The target is the addiction module toxin RelE from the Patescibacteria group.

Target sequence: MSQDLVRNVNKTSQFIKSCECVGKETIEFIENWAQTVLRQQVSRNKCYFVSPNCKFEIWVAGLPNIEANKGKSGGFRLVYFYVFHNDSQDLFLDFIEHRNQIGFGKERPKEKEKFEKYIRELKKELMTSLDM

Starting binder sequence: MFERLGISDEEWEILKERYDENPAKYIDRAEDLLEDLEEDEDVEEIEEYFGNVFLGFPSAVKSGSLTDHVLDAYIIAILAYQEFKEELKNQ

The predicted pose of the binder on its target:
């Protein structure tokens, strides 16, 4: 399988907006990591959803907070997705959030519900966009 | 399963030289990082976190993005990962 199956690493407007709470060095780390790890599909992150027709996949990664040298942060969660074409795929960075700001923690059922709502809305948008 | 970090000898020397200037700084921060991870993540999630950090370091070298924060974060992650793996051996 060629390393060039992923045509582009794209940033959605939602990702750009979500980066307002993320340090510049962390954003640079994430973008470089995406170009080499996600584009080449060598990551061991968890696939959160595979669409019924295998047209898209939604993934979640845990990532460091580079600026938090004294770090009590626990890092970030990144939501990204692939859109598959006949001979290629596009990768989209869609959302990043500090682990504890909206419920990416063990004991936060309301915050977990907000994350699950975000994922359902993303699924709906992708199914509509891909005429599913 | 890999036991190596994928860092060249030259890259490792840079990190080690920086570490040797103030080892206590990095040891304390590595303990804090691991405690934070263990509060929020299970073992599999912690492995994924470290995998992402260590796969990302060669990208930072290629792009020339080796700032003080990146160097410090990498040293801290190496030490935290070593402690994490040691804890797993003793379970």
């Amino acid at each position: 399988m060629s390393q060039d199956l992923v045509r582009n690493v794209n940033k959605t407007s939602q990702f750009i907006k979500s980066c307002e709470c993320v340090g510049k060095e962390t954003i640079e780390f994430i973008e470089n990591w995406a170009q080499t790890v996600l584009r080449q599909q060598v990551s061991r992150n968890k696939c959160y959803f595979v669409s019924p027709n295998c047209k898209f996949e939604i993934w979640v990664a845990g990532l460091p907070n580079i600026e938090a040298n004294k770090g009590k942060s626990g890092g970030f969660r990144l939501v990204y997705f692939y859109v598959f074409h006949n001979d290629s795929q596009d990768l989209f960075l869609d959302f990043i959030e500090h682990r504890n700001q909206i419920g990416f923690g063990k004991e936060r059922p309301k915050e977990k519900e907000k994350f699950e709502k975000y994922i359902r809305e993303l699924k709906k948008e992708l199914m509509t966009s891909l005429d599913m | 399963m890999f036991e190596r970090l994928g860092i060249s000898d030259e890259e490792w020397e840079i990190l080690k030289e920086r570490y040797d200037e103030n080892p206590a700084k990095y040891i304390d921060r590595a303990e804090d990082l691991l405690e934070d991870l263990e509060e929020d993540e299970d073992v599999e999630e912690i492995e994924e976190y470290f995998g992402n950090v260590f796969l990302g370091f060669p990208s930072a070298v290629k792009s020339g993005s080796l700032t003080d924060h990146v160097l410090d974060a990498y040293i801290i992650a190496i030490l935290a990962y070593q402690e994490f793996k040691e804890e797993l051996k003793n379970q």

All structures here are computed, and each outcome reflects how a prediction rates the interface, not a measurement.

## Trial 1

With the starting binder as the reference, what do E44G, E48R and V70I do?

They are predicted to be very damaging, and the model cannot place the binder reliably. In the reference, binder Glu48 in helix 3 rests against target Asn45, while binder Glu44 and Val70 make little or no contact. Arginine may be repelled by the target's nearby Arg44 and Lys46, and glycine may loosen the helix.

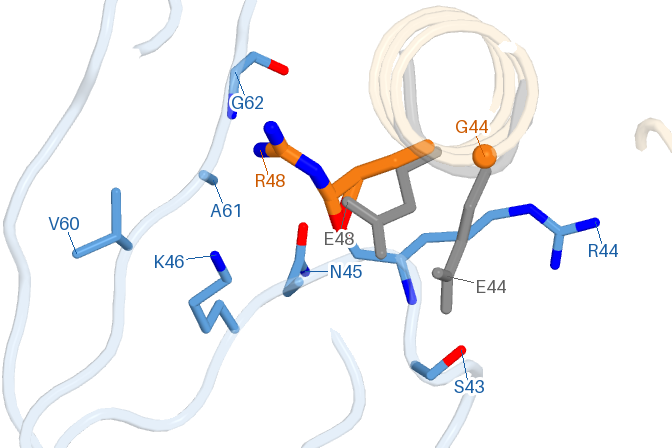
E48R and E44G near target Arg44, Asn45 and Lys46, with old side chains gray, new ones orange and target residues blue. Dashes in these pictures mark polar contacts in a single prediction; only those that persist from model to model count as bonds in the text.

## Trial 2

How does the binder fare with D40E and H69N?

The modelled interaction gets stronger, and this design becomes the reference. In helix 2, the longer Glu40 moves its salt bridge from target Arg99 to Arg108 while lying against both. In helix 4, binder Asn69 keeps histidine's hydrogen bond to target Glu25 but gives up packing on target Ile66 and Glu67. Either mutation could account for the gain.

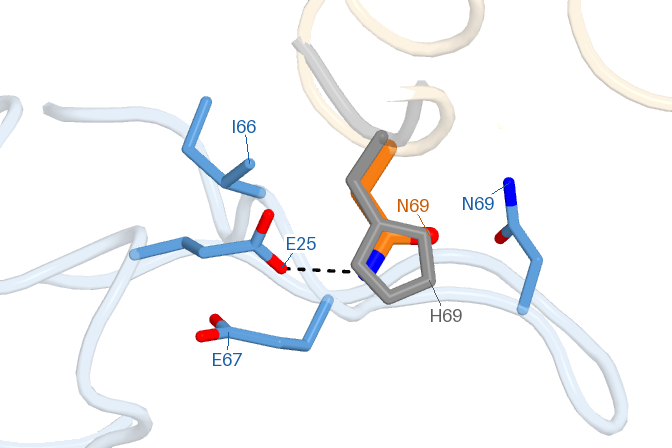
H69N beside target Glu25, Ile66 and Glu67.

## Trial 3

What follows from L33Y, D36E and S63A?

The calculation disfavors them. In helix 2, binder Asp36 had a backbone hydrogen bond to target Arg99; Glu36 instead meets target Lys72 and bonds to the backbone of Ser73, which binder Tyr33 only grazes. In helix 3, Ala63 lacks the hydroxyl that bonded to target Asn32. The new contacts may not repay those lost.

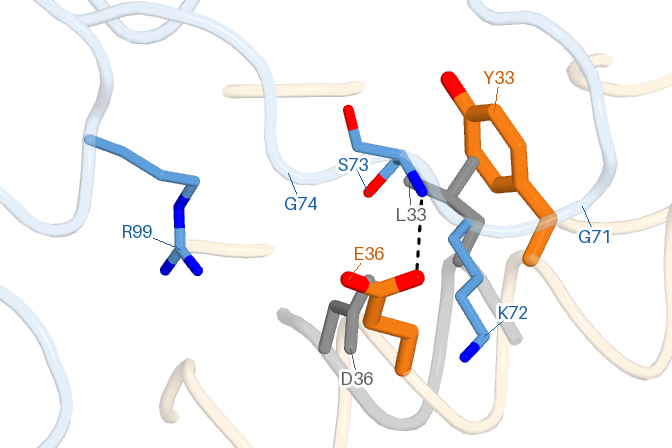
D36E and L33Y near target Lys72, Ser73 and Arg99.

## Trial 4

What is the effect of E39Q, V53F and S63Q?

The binder is much less likely to bind, by the model. Its Phe53 in helix 3 extends valine's contact with target Pro64 to Phe29 and Ile66, Gln63 still bonds to target Asn32, and Gln39 loses only a faint touch on target Lys106. However, binder Asn52 loses its hydrogen bond to target Trp33, and binder Leu55 leaves Trp33 and Thr36. The bulky ring may be pushing the helix out of place.

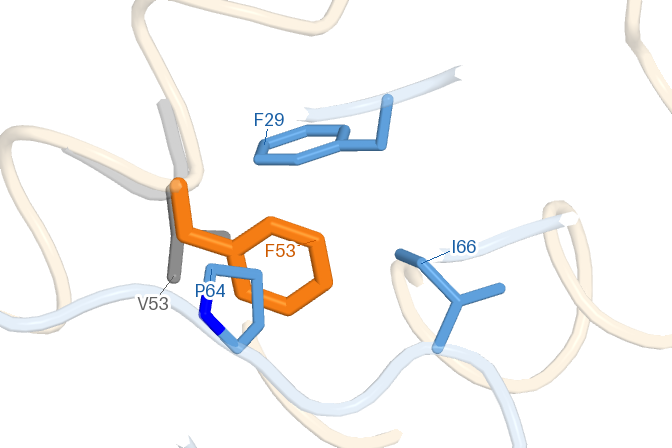
V53F among target Phe29, Pro64 and Ile66.

## Trial 5

How does helix 3 respond to I46T, S59A and S63A?

These mutations are predicted to be advantageous and join D40E and H69N in the reference. Both binder serines give up hydrogen bonds, to target Thr36 and Asn32 respectively; Ala59 packs against those two residues and Ala63 against Asn32. Position 46 stays out of contact, while binder Glu47 gains a salt bridge to target Arg44. Small, helix-favoring alanines may seat the helix better, though no mutation is isolated. Since S63A also appeared in trial 3, it need not have caused that decline.

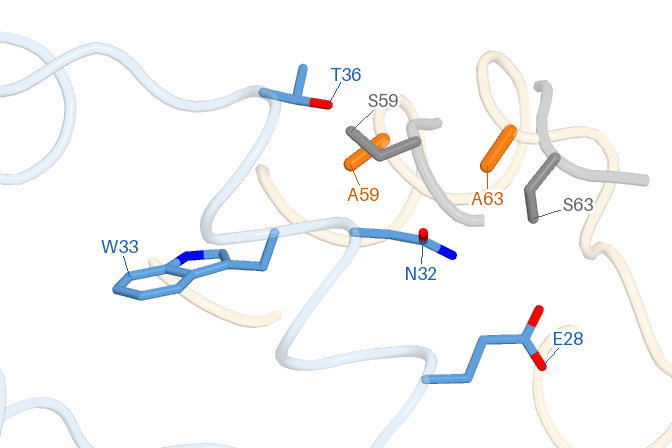
S59A and S63A facing target Asn32 and Thr36.

## Trial 6

What happens with E38R and T67Y?

The modelled interaction weakens. Binder Thr67, in the loop before helix 4, hydrogen-bonds to target Glu25; tyrosine still touches Glu25 but bonds to target Glu28 instead. Binder position 38 makes no lasting contact either way, and the bridge from binder Glu47 to target Arg44 disappears. A short hydroxyl side chain may suit this loop better.

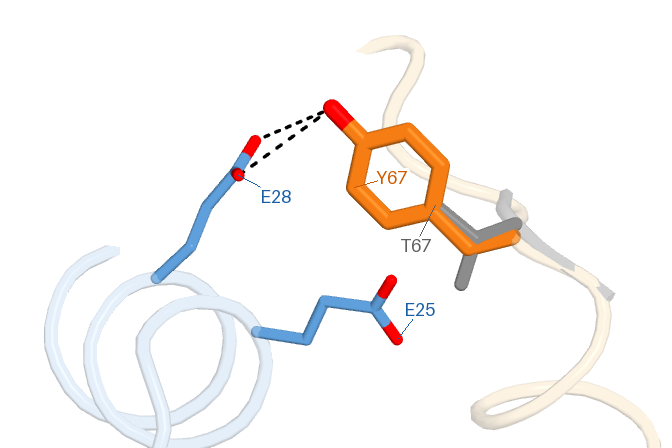
T67Y beside target Glu25 and Glu28.

## Trial 7

How do D9L, E41L and E48D compare with the reference?

They are strongly disfavored by the calculation. Binder Glu41, in the loop after helix 2, forms salt bridges with target Arg77 and Arg99, whereas leucine merely leans on Arg99. The shorter Asp48 loses glutamate's contacts with target Asn45 and Arg77, and binder position 9 is outside the interface. Leaving Arg77 without these acidic partners is a plausible cause.

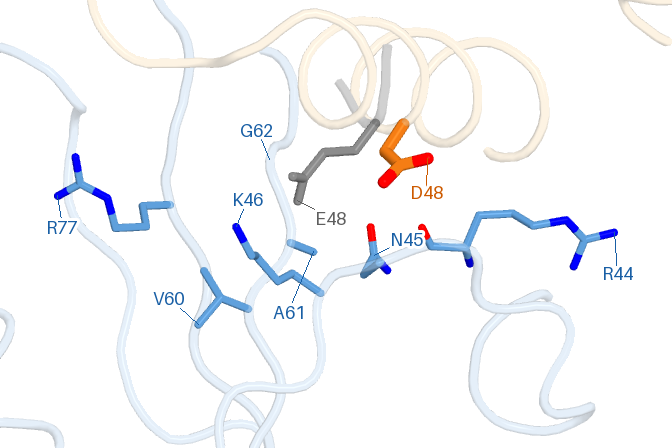
E48D near target Asn45 and Arg77.

## Trial 8

What does the model make of R29H, E39D and N69Y?

It predicts them to be very harmful. Binder Arg29 in helix 2 hydrogen-bonds to the backbone of target Asn69, while histidine rests on target Lys70 instead. Binder Tyr69 adds packing on target Glu67 but loses the hydrogen bond to Glu25, and Asp39 drops a marginal contact with target Lys106. The lost hydrogen bonds probably outweigh the added packing.

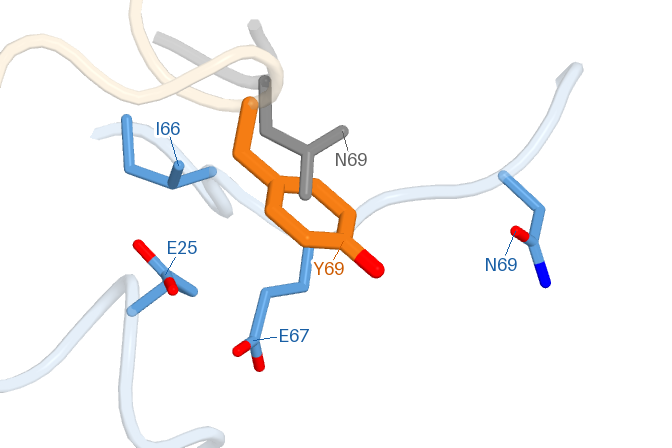
N69Y beside target Glu25, Ile66 and Glu67.

## Trial 9

Where do R29K and G56A leave the design?

Predicted binding is far weaker. Binder Lys29 keeps the positive charge but only brushes target Ala68, Asn69 and Gly71, without arginine's hydrogen bond. In helix 3, Ala56 presses on target Phe29 and Trp33, which glycine scarcely touched, while binder Glu47, Leu55 and Ala63 lose contacts. Arginine's reach may matter, or even a methyl group may crowd this aromatic surface.

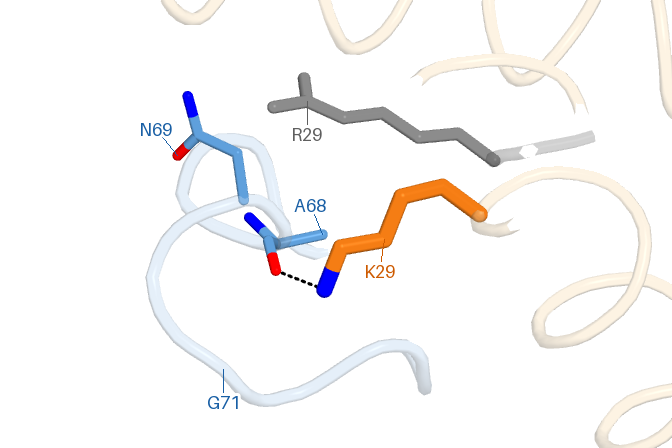
R29K near target Ala68, Asn69 and Gly71.

## Trial 10

What comes of L37D and D42W?

The pair is predicted to be highly damaging, with no dependable binding mode. Binder Leu37 in helix 2 and Asp42 in the following loop only skim target Arg99 and Lys106, respectively. Such faint contacts do not explain the result, although aspartate might disturb the binder's own packing.

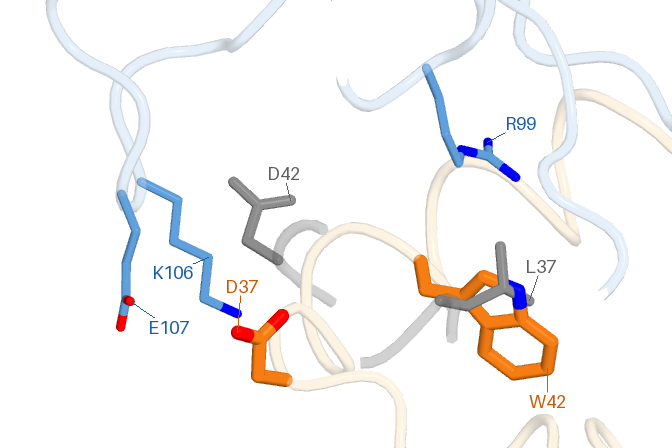
L37D and D42W near target Arg99 and Lys106, with the variant laid onto the earlier pose.

## Trial 11

What if A59T accompanies N69Y?

Binding becomes much less likely by the model, which settles on no clear arrangement. Binder Ala59 sits against target Asn32 and Thr36, where branched threonine may fit poorly. Binder Tyr69 again replaces the asparagine that bonds to target Glu25, and its recurrence from trial 8 casts suspicion on it without isolating it.

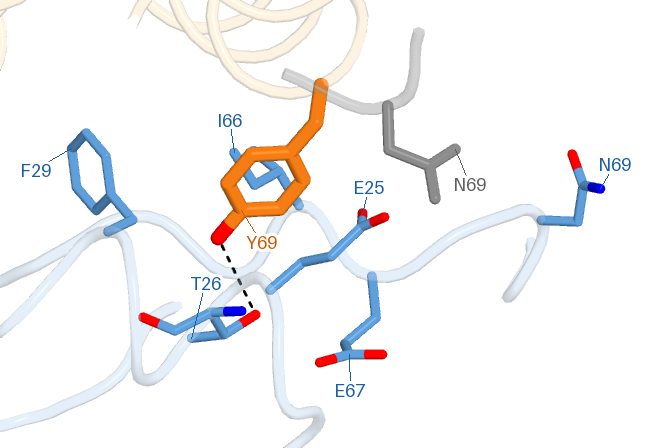
N69Y near target Glu25, Phe29 and Ile66.

## Trial 12

How are E45Y, E48Y and L55M received in helix 3?

They are predicted to be tolerated, with about the same outcome, and the reference stays. Binder Tyr45 still lies against target Lys46 and Tyr48 against target Arg44 and Asn45, though the glutamates' salt bridges to Lys46 and Arg77 are gone. Met55 keeps leucine's contact with target Val37 but not Gln41. Aromatic packing along basic side chains may compensate for the missing charge pairs.

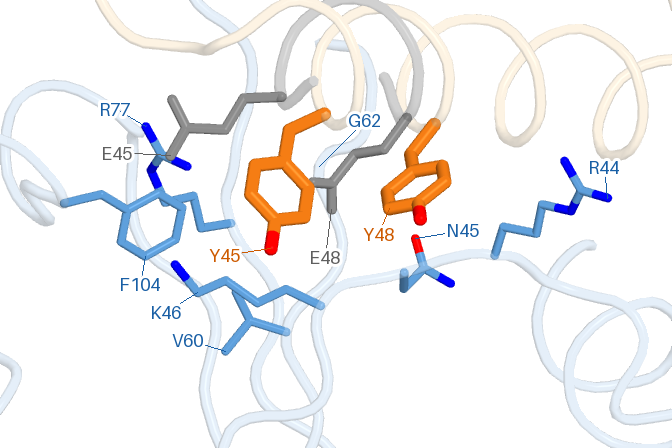
E48Y and E45Y near target Arg44, Asn45, Lys46 and Arg77.

## Trial 13

What results from R29K, E45M and A59G?

The calculation heavily disfavors them and leaves the binder's placement uncertain. They replace the binder residues that bond to the backbone of target Asn69, pair with target Lys46, and pack on target Asn32 and Thr36. Since the Lys46 bridge was dispensable in trial 12, losing arginine or putting flexible glycine into helix 3 seems the likelier cause.

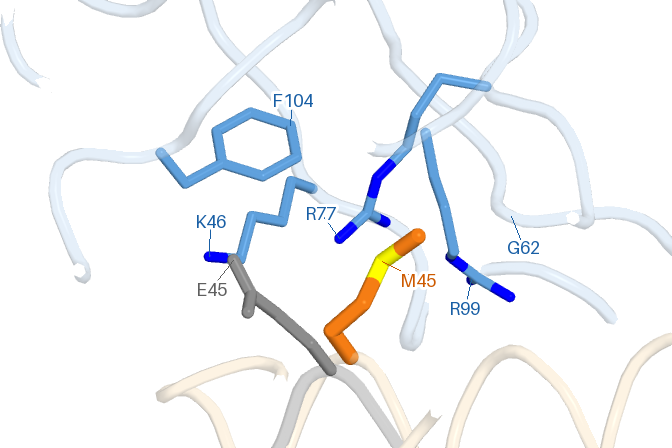
E45M near target Lys46 and Arg77, with the variant laid onto the earlier pose.

## Trial 14

How do L37W, T67R and N69W affect the complex?

The modelled interaction gets much weaker, and the binder shifts. Its Trp37, where leucine hardly made contact, lies on target Gly74 and Arg99. Arg67 trades threonine's bond to target Glu25 for a salt bridge with Glu28, while Trp69 bonds to the backbone of Glu25 and packs more widely than asparagine. Yet binder Ala59 and Ala63 both leave target Asn32, suggesting that the added bulk displaces helix 3.

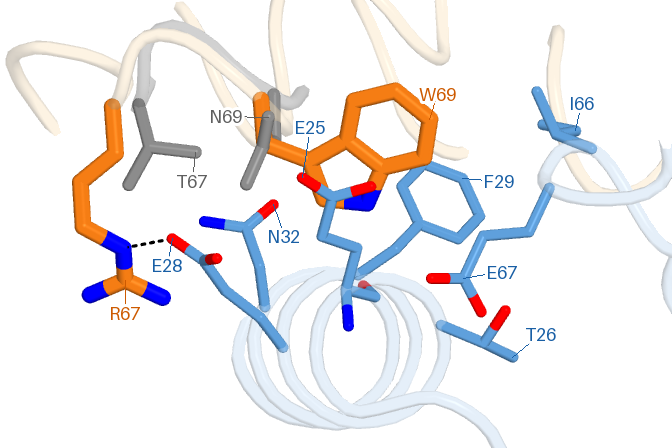
N69W and T67R near target Glu25, Glu28 and Ile66, with the old binder laid onto the new pose.

## Trial 15

What is predicted for D36Y and V53R?

They are expected to be very harmful, and no convincing complex emerges. In the reference, binder Asp36 hydrogen-bonds to the backbone of target Ser73, and binder Val53 sits on target Pro64. Tyrosine may be too large beside that loop, and arginine would bring bulk and charge to a nonpolar patch.

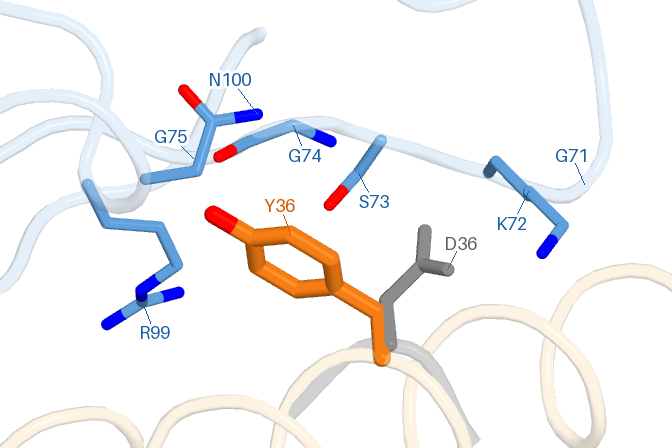
D36Y near target Lys72, Ser73 and Gly74, with the variant laid onto the earlier pose.

## Trial 16

How does the interface take L55E and A59G?

The calculation strongly disfavors this pair. Binder Glu55 still touches target Val37 but loses leucine's contact with Gln41, and Gly59 hardly reaches target Asn32 and Thr36. Binder Ala63 also comes off Asn32. A charge against valine and a missing methyl group could each loosen helix 3.

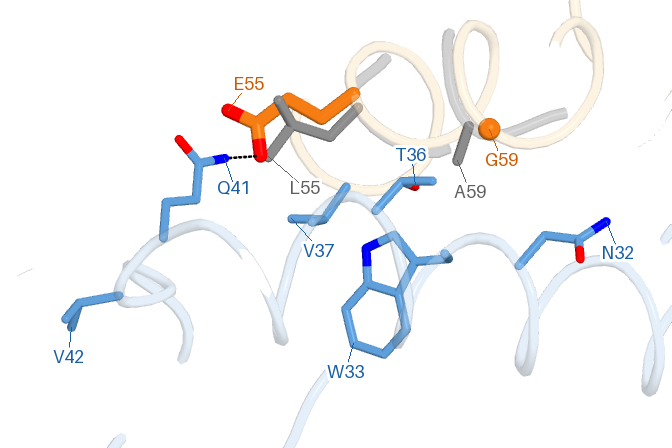
L55E and A59G near target Asn32, Thr36, Val37 and Gln41.

## Trial 17

What do E41K, E45I and T67V bring?

The predicted damage is large, and the model finds no trustworthy fit. Binder Lys41 puts a positive charge where glutamate paired with target Arg77 and Arg99, so repulsion is plausible. Binder Ile45 cannot form a salt bridge with target Lys46, and Val67 keeps threonine's shape without the hydroxyl that bonds to target Glu25.

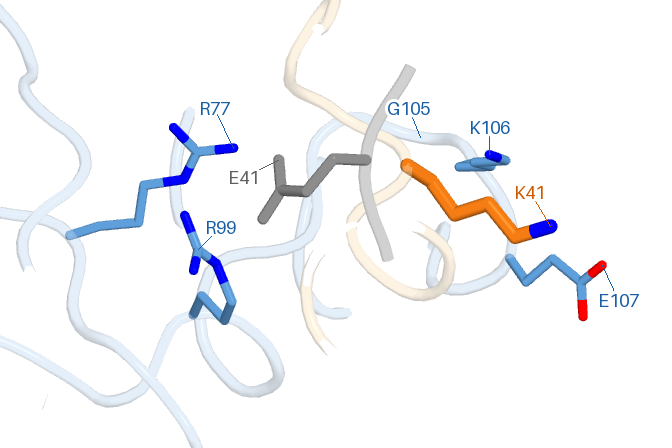
E41K near target Arg77 and Arg99, with the variant laid onto the earlier pose.

## Trial 18

How does a design with R29I, N52D and A59G perform?

It is far less likely to bind, by the model, and its position is unresolved. Binder Asn52 in helix 3 rests on target Trp33 and hydrogen-bonds to target Asn45 and the Gly62 backbone. Aspartate lacks the amide's hydrogen-bond donor and may bury a charge. Binder Ile29 and Gly59 also remove useful groups, so the cause is not singled out.

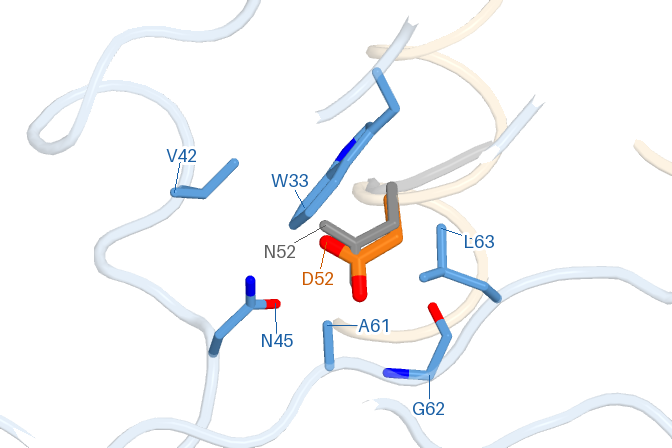
N52D among target Trp33, Asn45 and Gly62, with the variant laid onto the earlier pose.

## Trial 19

What is the outcome of L33I and N52L?

Predicted binding falls sharply, with no well-defined complex. Binder Leu52 resembles asparagine in size but cannot hydrogen-bond to target Asn45 or Gly62. Branched Ile33 might also alter how helix 2 meets target Ser73, which leucine touches. Together with trial 18, this suggests that the amide at binder position 52 matters.

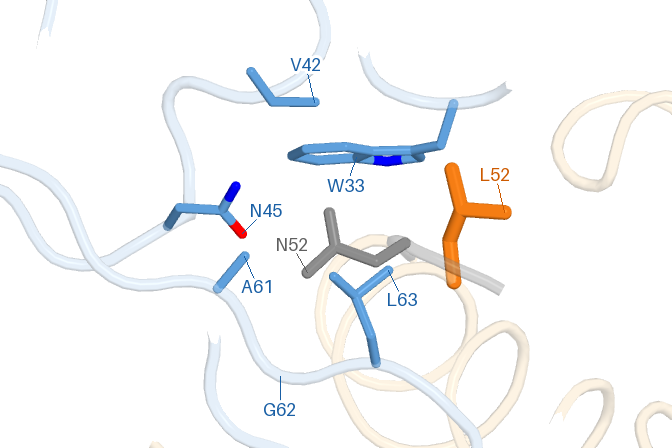
N52L among target Trp33, Asn45 and Gly62, with the variant laid onto the earlier pose.

## What this target wants

The best design comes from trial 5 and carries D40E, I46T, S59A, S63A and H69N. Its interface is confidently modelled, and it is predicted to bind far better than the starting binder.

Final binder sequence: MFERLGISDEEWEILKERYDENPAKYIDRAEDLLEDLEEEEDVEETEEYFGNVFLGFPAAVKAGSLTDNVLDAYIIAILAYQEFKEELKNQ

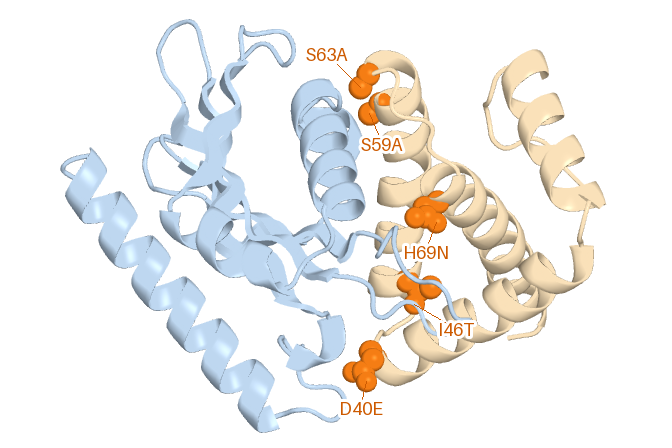
The whole final complex, with the target pale blue, the binder pale orange and side chains that differ from the start as orange spheres.

Because mutations came in groups, preferences at single positions are inferences. Along binder helix 3, the predictions favor a close fit: Asn52 bonding to target Asn45 and Gly62, compact Val53 on target Pro64, a nonpolar residue at 55 against target Val37, and alanines at 59 and 63 facing target Asn32. Tyr49, never varied, covers target Leu63 and Pro64.

Opposite the target's basic surface, they favor acidic binder residues, especially Glu41 between Arg77 and Arg99, with Glu40 reaching Arg108. Binder positions 45 and 48 accept tyrosine as well as glutamate. Elsewhere, they favor binder Arg29 and Asp36 bonding to the backbone of the target loop from Asn69 to Ser73, and the small, polar Thr67 and Asn69 of the binder bonding to target Glu25.

The predictions argue against positive charge at binder positions 41 and 48, glycine at 59, replacing the amide at 52, and bulky side chains at 53, 67 and 69, even where these add contacts.